The target is a DUF3052 domain-containing protein from Pseudomonadota.

Target sequence: MKSLLDKLGFKPGMTGWVRNRPAAFDETLNLPDTIPDGPADLILSFVTGQDEIAAALDGAMPYYARGGRLWFAYPKKSGSVPSDITRDHGWTALADAGLLAVTQIALDDDWSALRFRYRDEIARLTRKGEAGQSQAA

Starting nanobody, numbered sequentially along the chain: QVQLQESGGGLVQAGGSLRLSCKASGIILSINQITWYRQAPGKERELVALIGPEGYTYTVDSVKGRFTISRDNVQNTVYLEMNNLKPEDTAVYYCNALDAVERKFYWGQGTQVTVSS

Here is the predicted structure of the unmutated complex.
Amino acid sequence: MKSLLDKLGFKPGMTGWVRNRPAAFDETLNLPDTIPDGPADLILSFVTGQDEIAAALDGAMPYYARGGRLWFAYPKKSGSVPSDITRDHGWTALADAGLLAVTQIALDDDWSALRFRYRDEIARLTRKGEAGQSQAA
Amino acid sequence: QVQLQESGGGLVQAGGSLRLSCKASGIILSINQITWYRQAPGKERELVALIGPEGYTYTVDSVKGRFTISRDNVQNTVYLEMNNLKPEDTAVYYCNALDAVERKFYWGQGTQVTVSS
Repeated sequence: MKSLLDKLGFKPGMTGWVRNRPAAFDETLNLPDTIPDGPADLILSFVTGQDEIAAALDGAMPYYARGGRLWFAYPKKSGSVPSDITRDHGWTALADAGLLAVTQIALDDDWSALRFRYRDEIARLTRKGEAGQSQAA
Repeated sequence: QVQLQESGGGLVQAGGSLRLSCKASGIILSINQITWYRQAPGKERELVALIGPEGYTYTVDSVKGRFTISRDNVQNTVYLEMNNLKPEDTAVYYCNALDAVERKFYWGQGTQVTVSS
């Protein structure tokens, strides 16, 4: 059984930062929740509504280095947490910043997470035989 | 020795314009992420705008449409063009470089911007 950290792509030696972690994830997403001193290899921000996404991006984006893992966790439609966010709706702030969703995973019955990458990083990875979109999909 | 030096701050009336510069030595700004932050008295430092190595820019909602970040690769300088300035834009403005290779942040000393009503 894969851990949540494995599903998020967290590997030994990486720095991680989780933001607004629900208590239910304290053990399974046991990453630092304080502002890091430098860039983080994996950033996971929990958001509940569309009105939180721009502020969550503002806080995370300066610490995201290219090639890293930038994740946003949001409530599932099938879960118990109400939200106006879906996989395809609510993410215009990230799109305006040049970030596109490339991977979705389930964290539990109530939460999904989307990974974002810079648009130009995706285009660079789609060269012959290195197509990140085809591999991620 | 990495050094970042901000300049271009000063006193300006509301509605006015300023251009801040962040000139670097010891680091190439064109291949790194450069961020402008600001800090008003009694407040936490906040993001204003950033520019990535491939030229993507991000500007926070409170200054969107008024502030533009840009880069001059020949001069190794990043700019923040600030238009239609408001008293609430008054702050010390800081330049920050994210060196992805060294995994370090570098900070300038800041430049004061004061907008009078």

All structures and outcomes are computed rather than measured, so every verdict on binding is a prediction drawn from the score of a modeled interface.

## Mutant 1: G52Y

G52Y ranks worse than its parent, the starting nanobody. The CDR2 glycine has no consistent contact, whereas the tyrosine reaches target M61, R66 and Y118 and hydrogen-bonds to Y118 and the Y64 backbone. These added contacts do not explain the decline, though fitting so large a ring may carry a cost.

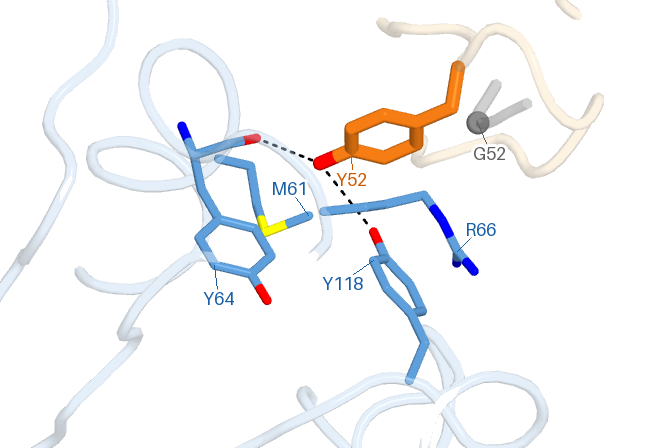
G52Y with target M61, Y64, R66 and Y118, showing the old side chain in gray, the new one in orange and target residues in blue. Each close-up shows one of several predicted models, with close polar atoms joined by dashes; the description keeps to bonds found in a majority of the models.

## Mutant 2: Q33F

Q33F is predicted to destabilize the complex severely. In CDR1, Q33 hydrogen-bonds to the backbone of target P62, while the mutant cannot be placed reliably on the target. Phenylalanine is bulkier and has no side-chain donor, so it probably suits this polar contact poorly.

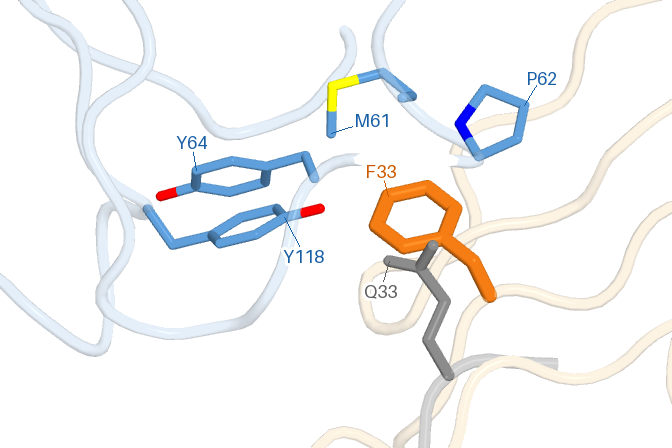
Q33F with target M61, P62, Y64 and Y118.

## Mutant 3: R103L

R103L is far inferior by the score. The CDR3 arginine lies against target P39 and forms a salt bridge with D41. Leucine cannot pair with a carboxylate, which may be why no dependable binding mode emerges.

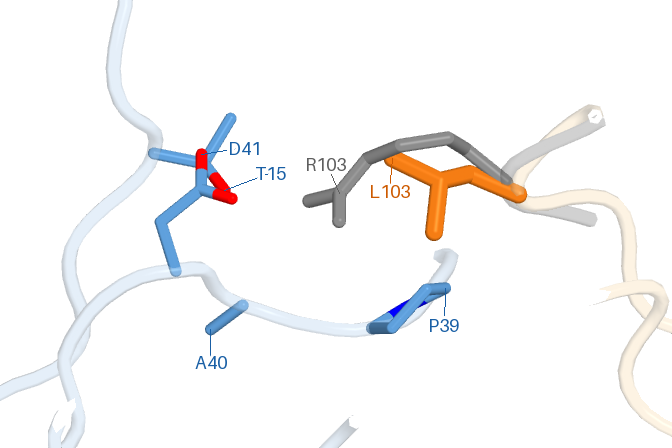
R103L, overlaid on the parent's pose, with target T15, P39, A40 and D41.

## Mutant 4: R103N

R103N also ranks far worse, and its placement is uncertain. Asparagine is polar but short and neutral, so hydrogen-bonding ability alone seems no substitute for the arginine's reach and charge at target D41.

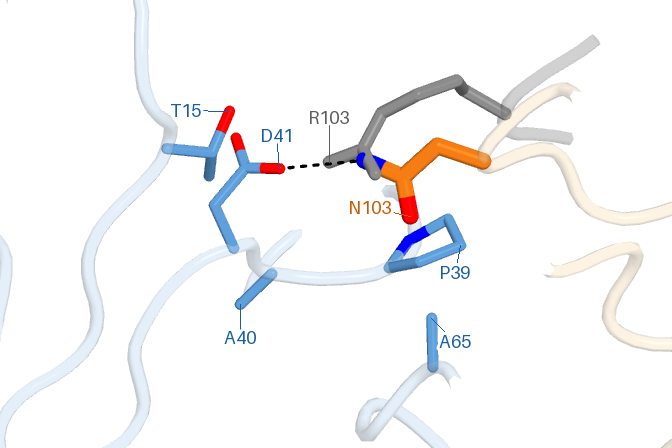
R103N with target T15, P39, A40, D41 and A65.

## Mutant 5: F105W

With F105W, the design ranks much worse. In CDR3, F105 rests against target D37, G38, P39 and Y63. Tryptophan keeps the aromatic character, yet yields no trustworthy model of the complex, suggesting that the larger ring does not fit this surface.

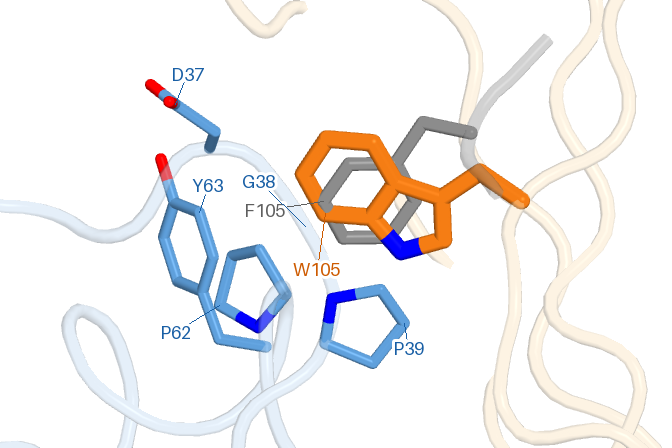
F105W with target D37, G38, P39, P62 and Y63.

## Mutant 6: Y58P

Y58P ranks about level with the parent, which is retained. In CDR2, Y58 covers target L57, D58, M61 and A97 and hydrogen-bonds to D58; proline only grazes D58. Framework Y37 and L47 also lose contact with target P62 and D58, respectively. However, binder P53 and E54 now reach target Y118, and E54 forms a salt bridge with R119, which may offset the losses.

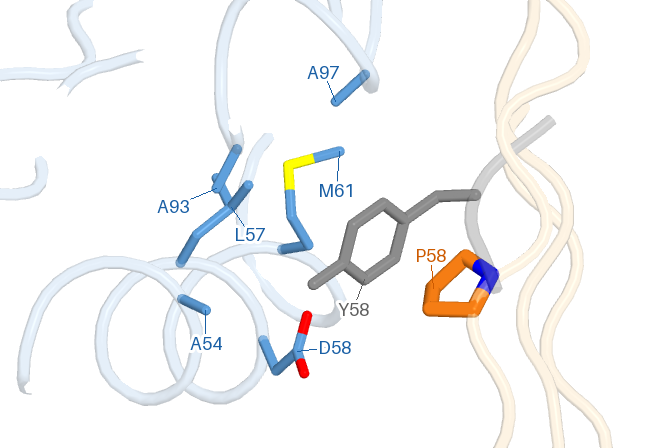
Y58P with target L57, D58, M61 and A97.

## Mutant 7: L50R

The prediction for L50R is a strongly destabilized complex. The CDR2 leucine makes a nonpolar contact with target M61, and the mutant has no well-defined pose. A long, charged side chain is probably hard to bury against methionine.

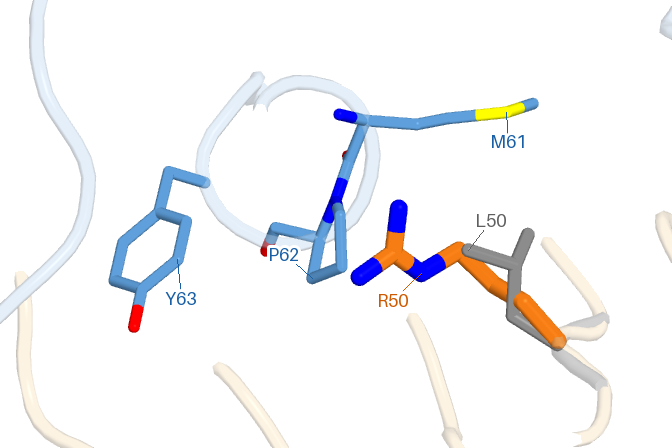
L50R, overlaid on the parent's pose, with target M61, P62 and Y63.

## Mutant 8: E54K

E54K is much inferior to the parent by the score. In CDR2, E54 touches target D120, putting like charges close together. Reversing the charge might seem helpful, but the mutant cannot be docked with confidence. Target R66 is also nearby and could repel a lysine.

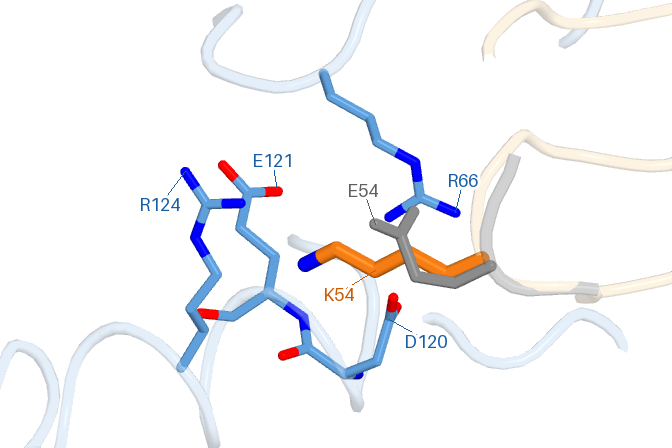
E54K, overlaid on the parent's pose, with target R66, D120, E121 and R124.

## Mutant 9: K104N

K104N ranks worse. Both the original lysine and the asparagine merely brush target P39 from CDR3, so the contacts do not account for the difference.

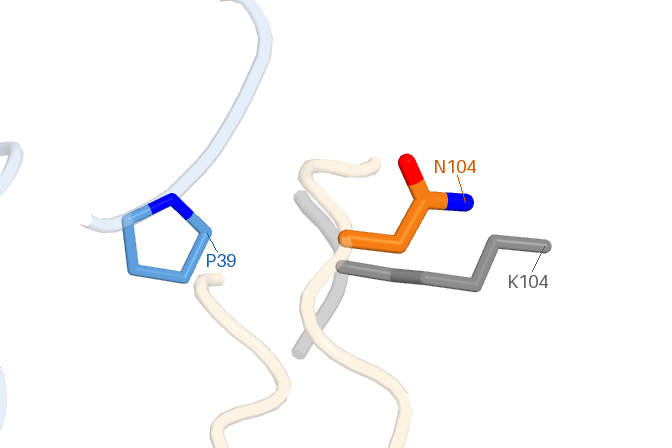
K104N with target P39.

## Mutant 10: G52A

G52A is predicted to stabilize the complex and becomes the new parent. Its methyl group meets target Y118, where glycine made no lasting contact. Elsewhere in CDR2, E54 gains contact with target R66, and Y56 hydrogen-bonds to the side chain and backbone of D120. Taken with G52Y, this suggests room for a small group but not a large ring.

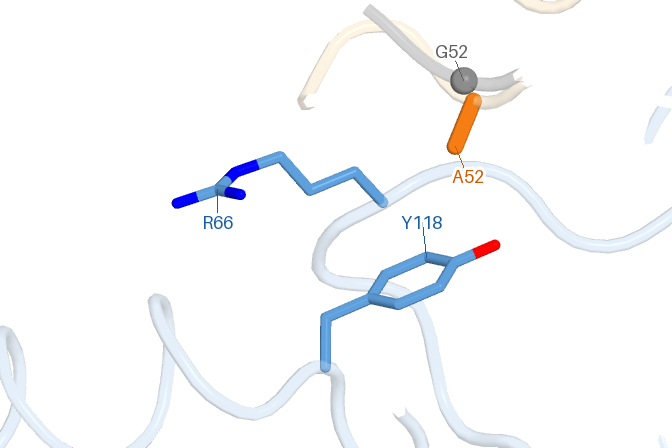
G52A with target R66 and Y118.

## Mutant 11: L98K

L98K ranks far below the G52A parent. In CDR3, L98 sits against target P39 and Y63, whereas the lysine mutant finds no reliable position. Placing a charge against these rings likely costs more than the lysine's hydrocarbon chain can repay.

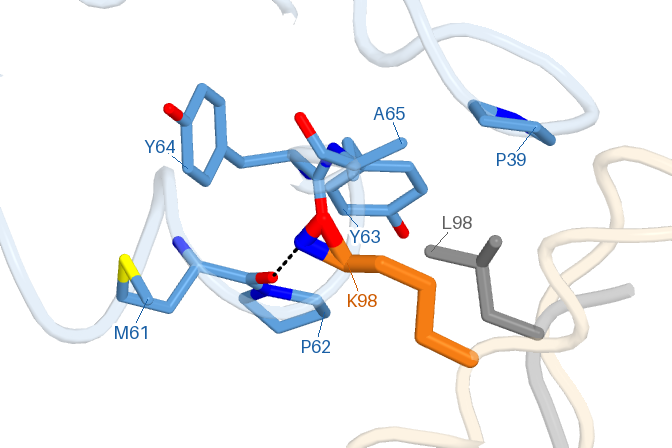
L98K with target P39, Y63 and neighboring residues.

## Mutant 12: Q33P

Q33P is predicted to destabilize the complex greatly, leaving the binding mode unresolved. In this parent, Q33 hydrogen-bonds to the backbones of target M61 and P62. Proline, like phenylalanine, cannot donate such a bond, which points to the glutamine amide as important; it may also distort CDR1.

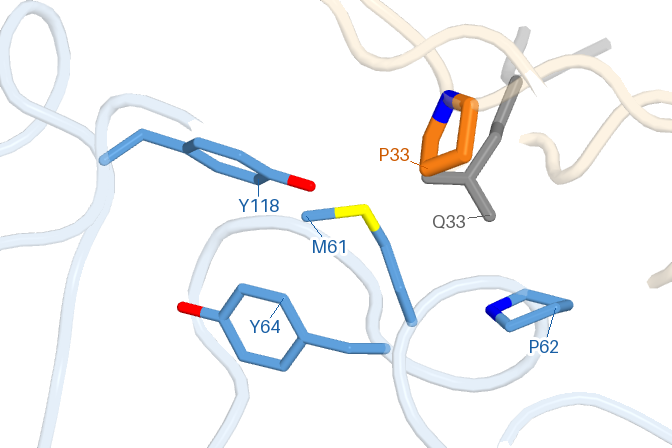
Q33P with target M61, P62, Y64 and Y118.

## Mutant 13: I34T

I34T is superior by the score and is carried forward with G52A. Neither side chain at this CDR1 position contacts the target consistently, and the adjacent Q33 loses its hydrogen bond to the target P62 backbone. The contacts leave the gain unexplained, although an effect on the nanobody's own conformation is possible.

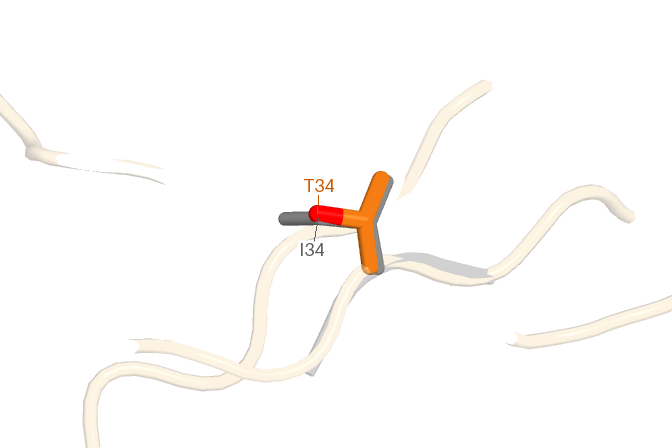
I34T, with no target residue close enough to be drawn.

## Mutant 14: Y58K

Y58K ranks far worse than the G52A/I34T parent. Lysine keeps contact with target D58 but gives up the tyrosine's hydrogen bond and its contacts with L57, M61 and A97. Binder L47 and V60 also leave target D58, and Y56 loses a hydrogen bond to D120, while Q33 and L98 gain contacts. Since Y58P was tolerated in the starting design, losing the ring is not a sufficient explanation. Lysine may add an unwelcome charge near the nonpolar residues, and it lacks the CDR2 gains seen with proline.

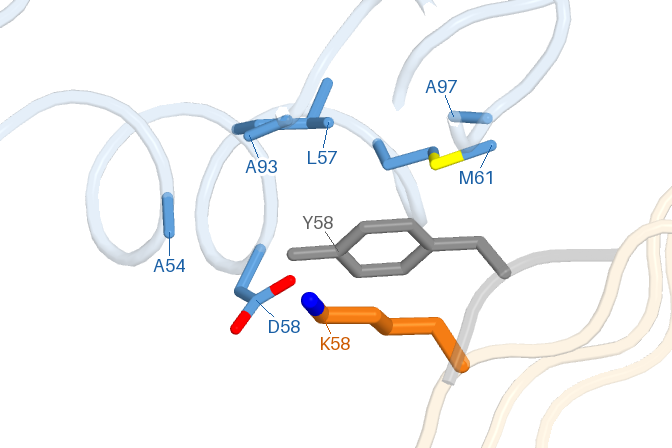
Y58K with target L57, D58, M61 and A97.

## Mutant 15: F105R

By the score, F105R is far inferior. The parent's phenylalanine spans target D37, G38, P39, P62 and Y63, but arginine retains only P62 and Y63. It adds a hydrogen bond to the P62 backbone, and binder L98 gains contact with Y63. These apparently cannot replace the ring's fit against the D37–P39 loop.

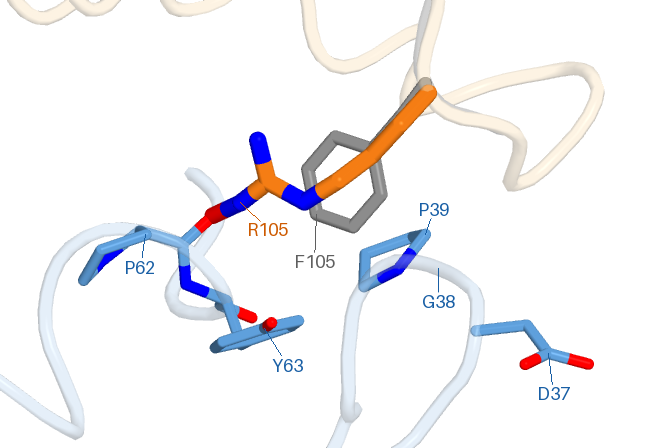
F105R with target D37, G38, P39, P62 and Y63.

## Mutant 16: R103V

A large destabilization is predicted for R103V. Valine still touches target P39 but loses the arginine's salt bridge with D41 and its hydrogen bonds to T15 and the P39 backbone. Contacts also shift around CDR2, and framework Y37 and L47 lose target P62 and D58, respectively. Leucine, asparagine and valine all lack a positive charge, which supports a central role for the salt bridge.

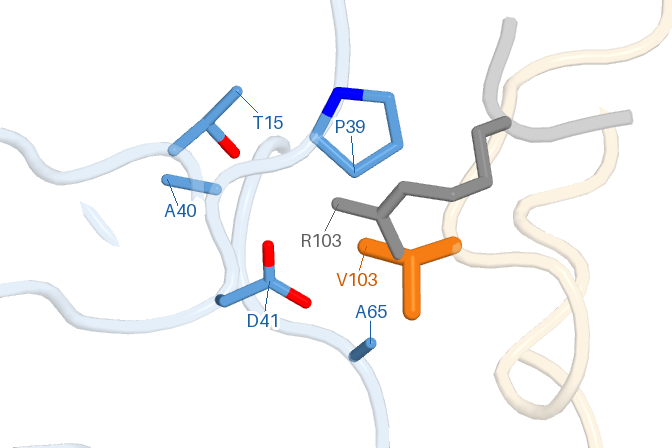
R103V with target T15, P39 and D41.

## Mutant 17: L50V

L50V leaves the ranking essentially unchanged and is not adopted. Leucine contacts target M61 and P62 in this parent, while the shorter valine keeps only M61. Set beside L50R, this suggests that nonpolar character matters more here than exact size.

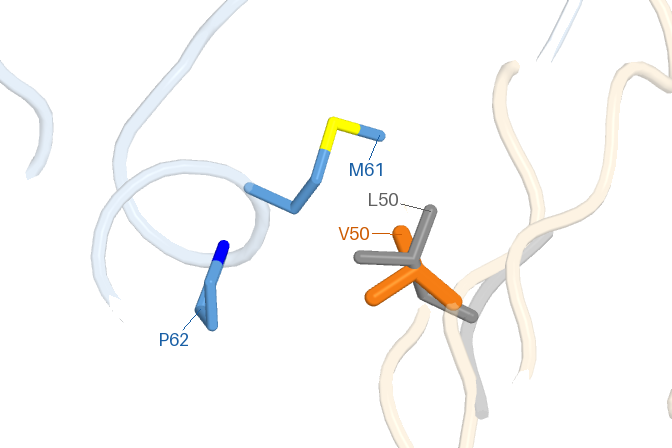
L50V with target M61 and P62.

## Mutant 18: E54G

E54G ranks better and joins G52A and I34T. The parent's glutamate forms a salt bridge with target R66 but also lies close to the like-charged D120; glycine scarcely reaches either. Binder P53 gains contact with R66 and L98 with A65, while R103 loses its hydrogen bond to the P39 backbone. Given E54K, either charge may be awkward between R66 and D120, though glycine's flexibility could also contribute.

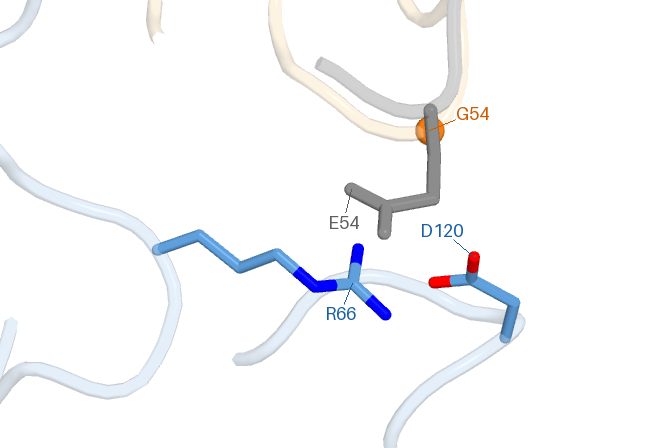
E54G with target R66 and D120.

## Final design and target preferences

The best design carries I34T, G52A and E54G. It ranks far better than the starting nanobody, and its interface is predicted with confidence.

Final sequence: QVQLQESGGGLVQAGGSLRLSCKASGIILSINQTTWYRQAPGKERELVALIAPGGYTYTVDSVKGRFTISRDNVQNTVYLEMNNLKPEDTAVYYCNALDAVERKFYWGQGTQVTVSS

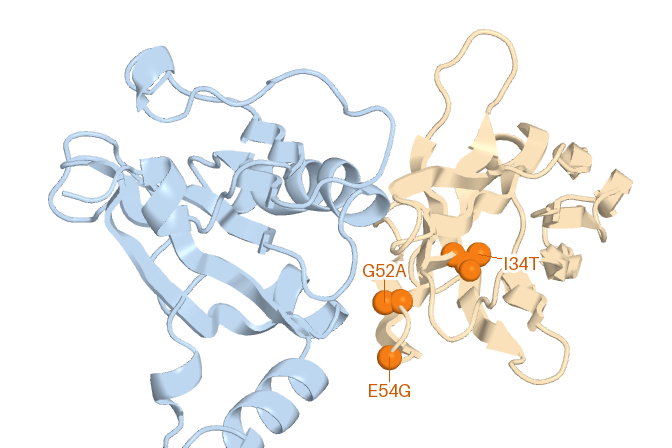
The whole final complex, with the target in pale blue, the binder in pale orange and side chains that differ from the start as orange spheres.

In CDR3, the predictions favor arginine at 103 to pair with target D41, phenylalanine at 105 against D37–P39 and Y63, and leucine at 98 against P39 and A65. They also prefer K104 to asparagine and T34 to isoleucine, for reasons the contacts do not reveal.

Around target M61 and P62, they favor glutamine at binder 33 for a hydrogen bond to the target backbone and an aliphatic residue at 50. Framework Y37 and L47 add contacts here but were not varied. Binder Y58 covers target L57, D58, M61 and A97, although proline ranks similarly with rearranged contacts.

Near target R66, Y118 and D120, small residues are favored: alanine at binder 52 and glycine at 54. The unvaried P53 and Y56 complete this patch, with Y56 hydrogen-bonding to the D120 backbone.

The predictions argue against neutral replacements for R103, larger rings at 52 or 105, and residues at 33 that cannot donate a hydrogen bond. Despite the target's several interface aspartates, they also disfavor every new positive charge tried, at binder positions 50, 54, 58, 98 and 105.